# Nanobody variants against a peptidase M48 domain-containing protein

The target was a peptidase M48 domain-containing protein from Bdellovibrionota.

Target sequence: MNYLFTLILILSTSSSLASFKNFDYKSNRTTKYPVISKRVFQRTVEKMGEEFSYLADSFNEKLLTYASWIDPTYDQALARRWDSAQVLVYRGMAHRRELNRDALALVVCHELGHLYAGHPLKNENDFIAAEGQADYFATKHCIRKALAIFDKKNIEERAIEASKAVGEFLANNWGHKHPRIDTPDESVVEATNLSYPTPQCRFDTYMAGLKGELRPRCWYVEN

Starting nanobody, numbered sequentially like the target: AVQLQASGGGFVQPGGSLRLSCAASGFILIFYSVGWFRQAPGKEREFVSAISWDGGSTYYADSVKGRFTISRDNSKNTVYLQMNSLRAEDTATYYCAAGMADDATNERYMDYWGQGTQVTVSS

The two are predicted to dock like this:
Amino acid sequence: MNYLFTLILILSTSSSLASFKNFDYKSNRTTKYPVISKRVFQRTVEKMGEEFSYLADSFNEKLLTYASWIDPTYDQALARRWDSAQVLVYRGMAHRRELNRDALALVVCHELGHLYAGHPLKNENDFIAAEGQADYFATKHCIRKALAIFDKKNIEERAIEASKAVGEFLANNWGHKHPRIDTPDESVVEATNLSYPTPQCRFDTYMAGLKGELRPRCWYVEN
Amino acid sequence: AVQLQASGGGFVQPGGSLRLSCAASGFILIFYSVGWFRQAPGKEREFVSAISWDGGSTYYADSVKGRFTISRDNSKNTVYLQMNSLRAEDTATYYCAAGMADDATNERYMDYWGQGTQVTVSS
């Protein structure tokens, strides 16, 4: 009934705005001190906004990025299409043990995927890609360019490690086992899941994007 | 509205040339591999040519190799199929399709389809 409860309700009633579903609110999930410095956090989001701003030209819009440095416990990112296309990344992401700069870049790539990856969409009116589609775009088309902004060395290895890091972050949010390359989610959905796949399925989707493989059947149905 | 638009078909004599265009609107084609497929009356649709999303790989059916050239112009959100040395057996309706999977030779993996454009090679 307090300020924090109201914020959670607002975010949970607008699933198209929040990119990460959190089931487990542990008191120490976010660290007291950031594991990604304020400078690195804001510069990463800013530089990625600049690098990918050309995508907005195809939509006759502007891409705005925002790296909030206010609440160290709000570990969220979102994309939305208002008067401009917007990617918003909040300070709590810099306070997660699982994440580093390269993993943060993958999170931003996921948000860009919501705006620009295309079908399948979770929001037809705003042209917002489904979670699995944003994940696939993030590794297939975005992460290598994003990593190269700051360091051109070991891009493939760093993309895999970023995928593992974000996979652990997602799994910890859900209270699931950490995803592994050797334990793919072999479930097969009857209809494309436009919402949140399991953490293992999302990790499998990152790996499929890196390898140029099909979108995994744990969330996606081929035509 | 999301659309692929195939155009450039027509009537041509054997040995002639045509250029087909596949233009995207309402989405960004640069993230998609693009395939051309064709269907003659009474036949199943068959693969003709494909180009990867990054332009690094091009693919051709054996029947068109050396005569057809696929290319993309990402600034125009468009893929082209240059068809030279046309033959009667090239007569078909030509379809373009776009998919995020790397395998643009398999029509089952396409996310978007264009309307067909007719190519008629008349002896």

However plausible they look, the structures and binding effects described here were predicted, not measured.

Design 1. D102S+R108K gave a large predicted loss against the starting nanobody. In CDR3, D102 had formed a salt bridge with target K140 and rested against G212, while binder R108 only grazed the target. Losing the carboxylate was the likelier cause, although the swaps were not separated.

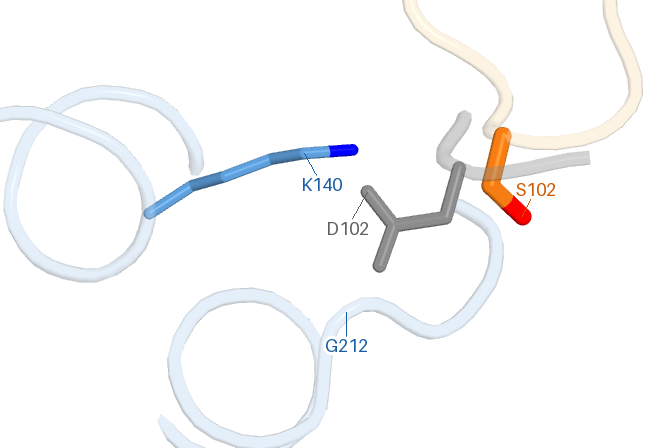
D102S near target K140 and G212, with the old side chain in gray, the new one in orange and target residues in blue. The close-ups each come from a single predicted structure, whose polar contacts are dashed; the text counts only contacts that most of the models share.

Design 2. With D111W, predicted affinity fell. This CDR3 aspartate had paired with target R215 and hydrogen-bonded to Y220. The variant could not be placed reliably, but a bulky, neutral indole was presumably a poor substitute for that charge pair.

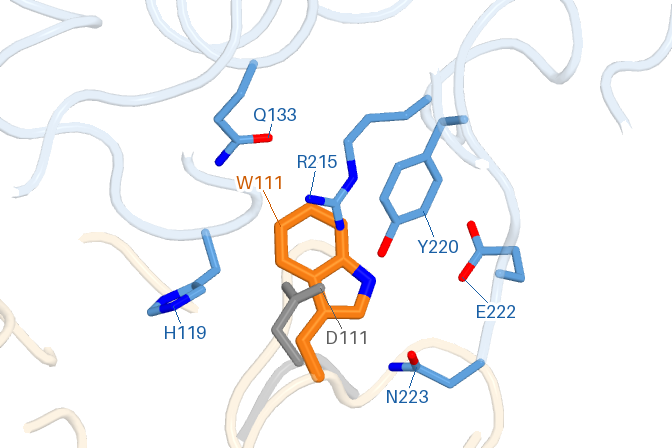
D111W laid onto the earlier pose, with target R215, Y220 and their neighbours.

Design 3. I28R+F31E+Y112P was expected to hurt badly. In CDR1, I28 had lain against target L55, S58, F59 and Y116, and F31 against target L55, F137 and H141. In CDR3, Y112 had hydrogen-bonded to target H119. Charges on a largely hydrophobic surface and a proline in the loop could each have done harm.

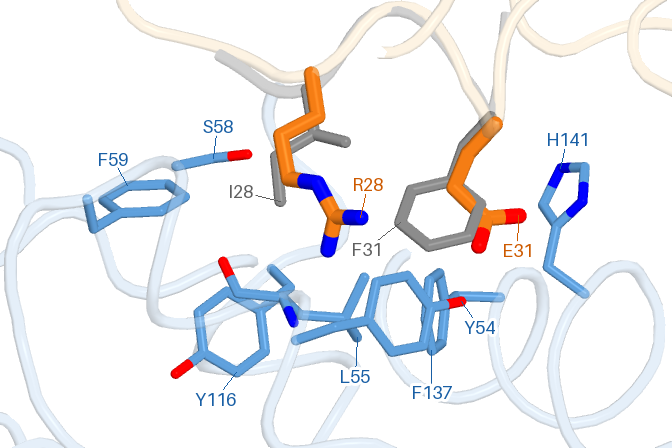
I28R and F31E laid onto the earlier pose, with target L55, F59, Y116, F137 and H141.

Design 4. M110F+D111N brought a large predicted loss. Binder M110 had bonded to target N223 through its backbone, which phenylalanine could in principle also do. Suspicion therefore fell on D111N, which kept the side chain's size but removed the charge facing target R215.

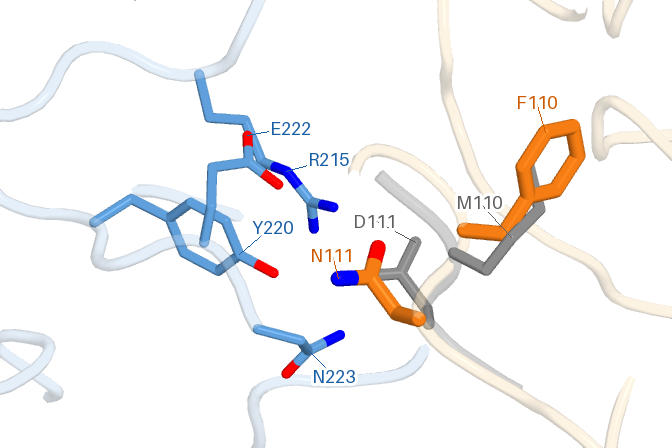
M110F and D111N laid onto the earlier pose, with target R215, Y220, E222 and N223.

Design 5. G26Y left predicted affinity about the same and was not kept. The CDR1 glycine had brushed target F127, and the tyrosine merely brushed F59 instead. Elsewhere, binder D111 gained contact with target H119, while binder Y112 lost a hydrogen bond to it.

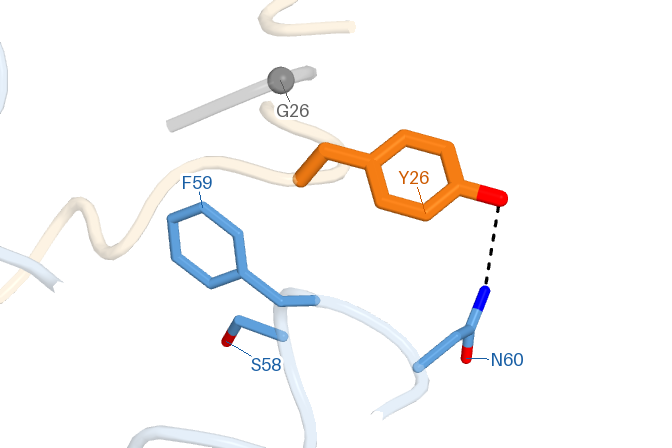
G26Y beside target S58, F59 and N60.

Design 6. I30S+M100E+R108S was expected to hurt. Binder I30 and R108 had made only glancing contacts, whereas M100 in CDR3 had nestled among target A117, Y136 and H141, its backbone bonded to K140. A carboxylate probably suited those ring-lined surroundings less well than methionine, though the other swaps may have contributed.

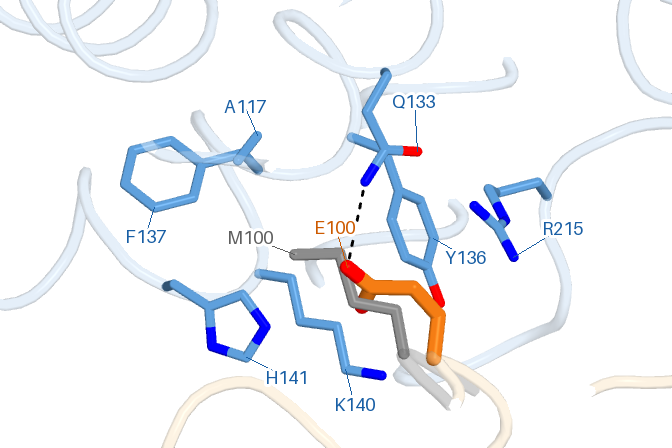
M100E among target A117, Y136, K140, H141 and their neighbours.

Design 7. Y112N produced a predicted loss. The binder's tyrosine had leaned on target H119 and hydrogen-bonded to both its backbone and its side chain. Asparagine can also form hydrogen bonds, but it probably lacked the reach and the broad face of the ring.

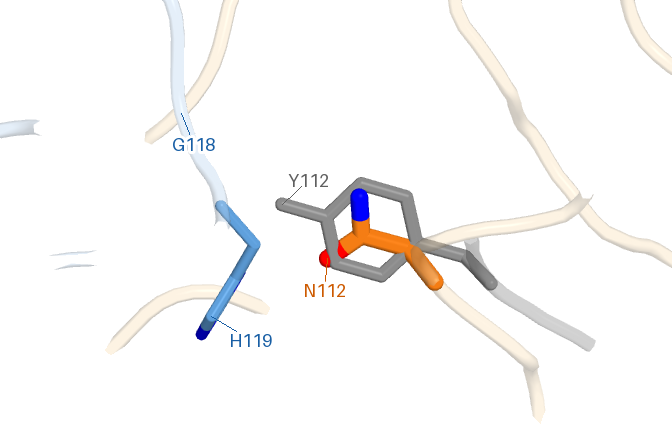
Y112N beside target G118 and H119.

Design 8. Predicted affinity fell sharply with G26R+D102L. Binder position 26 had made little contact and had tolerated tyrosine, though arginine might behave differently. As in design 1, the simplest reading was that removing D102 cost the salt bridge to target K140.

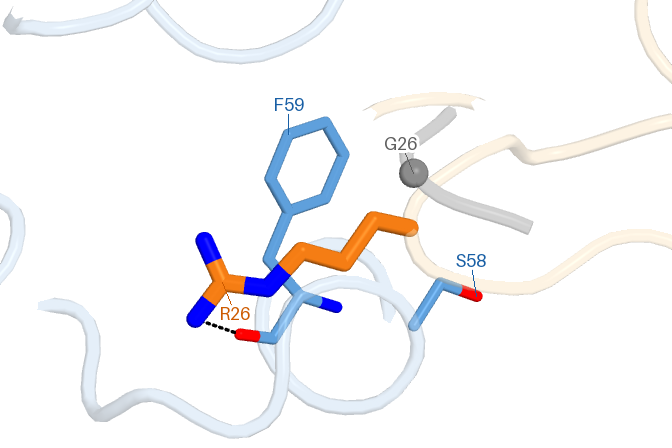
G26R beside target S58 and F59.

Design 9. I28L+F31L+R108N gave a predicted gain and became the running best. Both CDR1 leucines gave up contact with target L55, but L28 retained target S58, F59 and Y116, and L31 retained target F137 and H141, including the backbone hydrogen bond to H141. Binder N108 stayed peripheral. In CDR3, A101 now met target L214 and D102 added a backbone-to-backbone hydrogen bond with target G212, while M100 lost target A117 and M110 lost its bond to target N223. The swaps may have let CDR3 settle more favorably, but none could be credited alone.

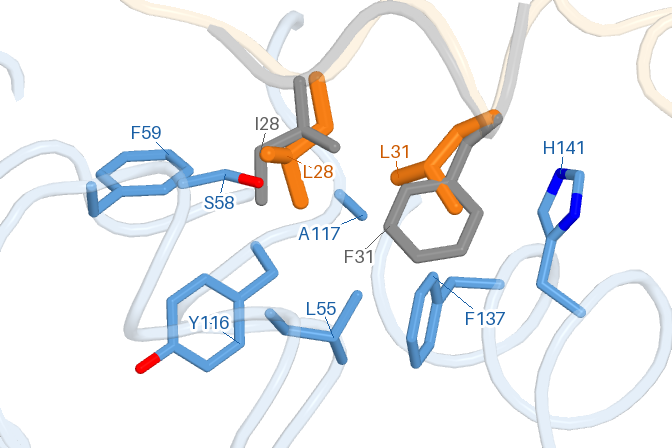
I28L and F31L with target L55, S58, F59, Y116, F137 and H141.

Design 10. Y32L+M100E+D102W led to a large predicted loss. In the running best, Y32 only skimmed target A117 and Q133, M100 lay against target Y136, and D102 held target K140 and G212. No dependable pose emerged, plausibly because hydrophobic packing and a salt bridge were disturbed together.

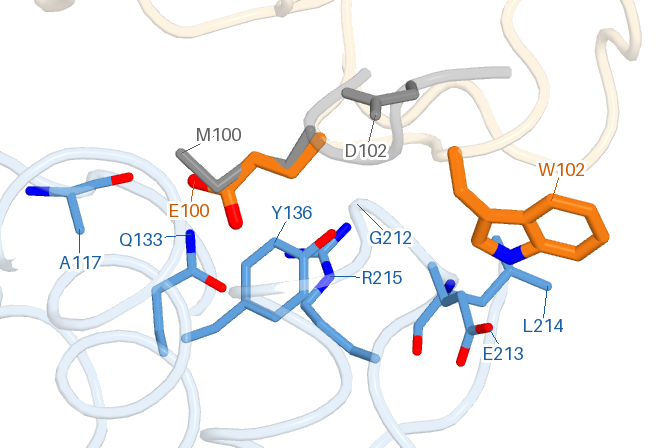
M100E and D102W laid onto the earlier pose, with target Y136, G212, L214, R215 and their neighbours.

Design 11. With I30M, predicted affinity rose, and the swap joined the running best. This CDR1 position touched target Y54 both before and after, so the contacts did not explain the gain. The longer, more flexible methionine may simply have fitted the ring better.

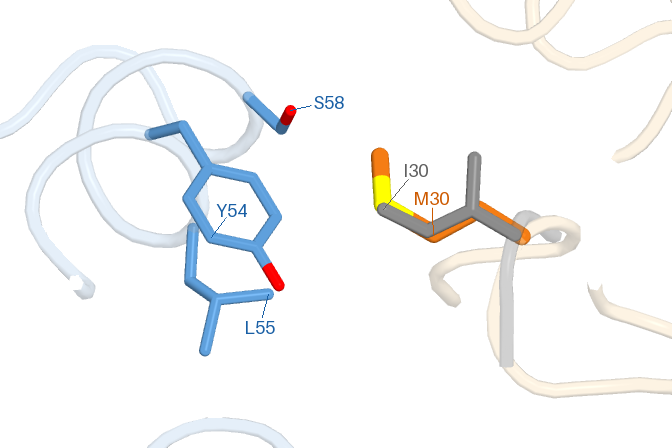
I30M beside target Y54, L55 and S58.

Design 12. A104S+Y109M was expected to help, and both CDR3 swaps were carried forward. Position 104 had no lasting contact in either form, and M109 took over the tyrosine's contact with target L214. Binder L28 actually lost target S58 and Y116, and binder D111 lost its hydrogen bond to target Y220. These changes offered no clear reason for the gain, but they suggested that the Y220 bond was dispensable.

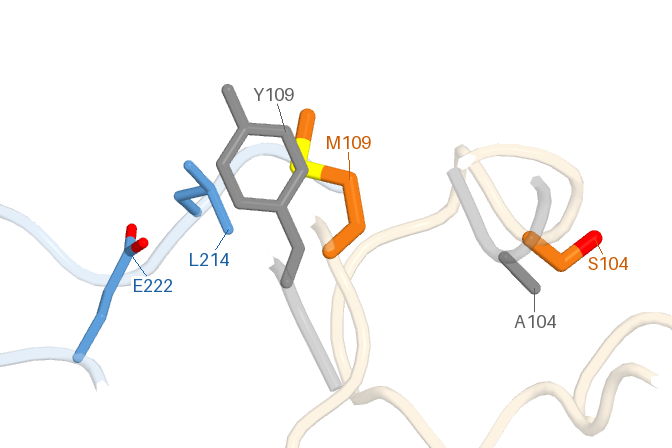
A104S and Y109M with target L214 and E222.

Design 13. N108R made no appreciable predicted difference, so the running best kept its asparagine. Neither side chain engaged the target steadily. Because this reversed one swap from design 9, it hinted that the earlier gain had come from one or both leucines.

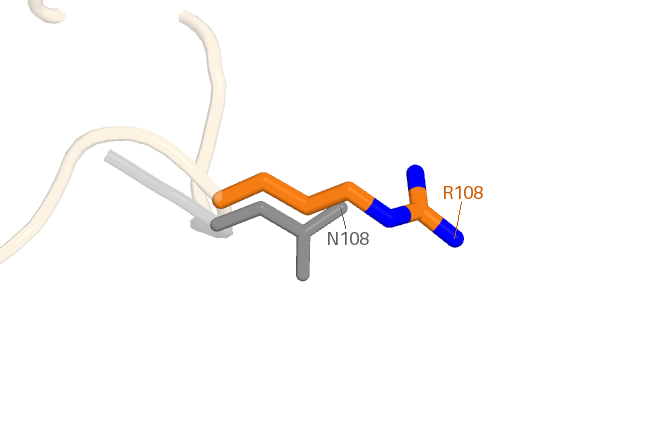
N108R, with no target residue close enough to be drawn.

Design 14. M30Q+M100E was expected to hurt severely. Binder M30 had rested on target Y54, and binder M100 on target Y136, H141 and R215. Both swaps put polar groups where methionine had met an aromatic ring. Every design containing M100E fared worse despite the nearby target K140 and R215, although that swap was never tried alone.

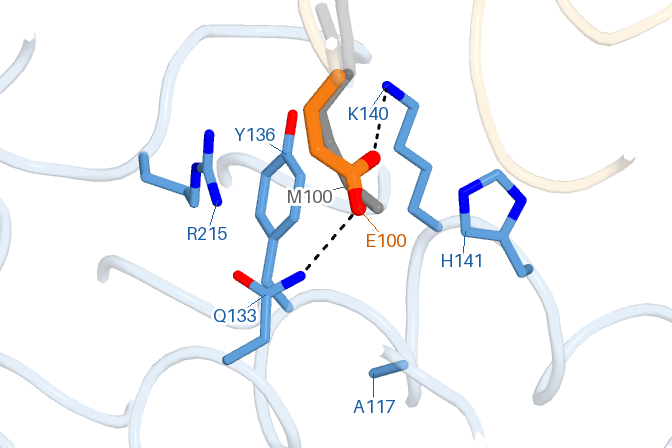
M100E with target Y136, K140, H141, R215 and their neighbours.

Design 15. Predicted affinity fell steeply with M30F+D111E. Binder M30 had contacted target Y54, and binder D111 had still paired with target R215. Glutamate kept the charge, so either its extra length spoiled that pairing, or the rigid phenylalanine fitted poorly against Y54, or both. The variant had no reliable pose to distinguish these possibilities.

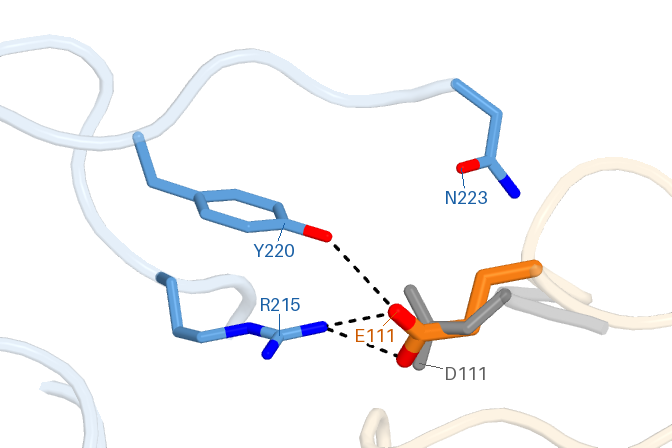
D111E beside target R215, Y220 and N223.

The best overall was design 12, which carried I28L+I30M+F31L+A104S+R108N+Y109M. It showed a large predicted gain over the start and had a confidently modelled interface.

Final sequence: AVQLQASGGGFVQPGGSLRLSCAASGFLLMLYSVGWFRQAPGKEREFVSAISWDGGSTYYADSVKGRFTISRDNSKNTVYLQMNSLRAEDTATYYCAAGMADDSTNENMMDYWGQGTQVTVSS

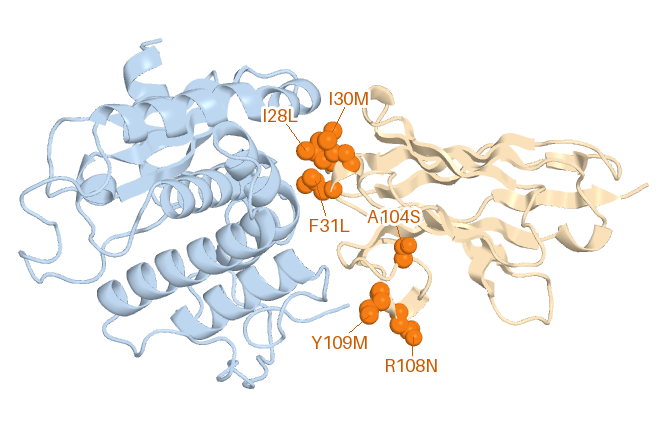
The whole final complex, with the target in pale blue, the binder in pale orange and side chains that differ from the start as orange spheres.

Against this target, the predictions favored moderately sized hydrophobic side chains combined with short acidic ones. In CDR1, that meant L28 against target F59, M30 against target Y54, and L31 against target A117, F137 and H141. In CDR3, it meant M100 against target Y136, H141 and R215, and A101 and M109 against target L214. Aspartates at binder positions 102 and 111 supplied the salt bridges to target K140 and R215, respectively. Binder V2 and W53, never varied, met target H119 and H141, respectively. Tyrosine was favored over asparagine at binder position 112, although it was not among the final contacts, while positions 26 and 108 each tolerated a single swap.

The predictions disfavored designs that replaced either aspartate, even conservatively at 111, or that put charged or polar side chains at binder positions 28, 30, 31 or 100. Most of those swaps came in combinations, so the overall pattern was firmer than the case against any one of them.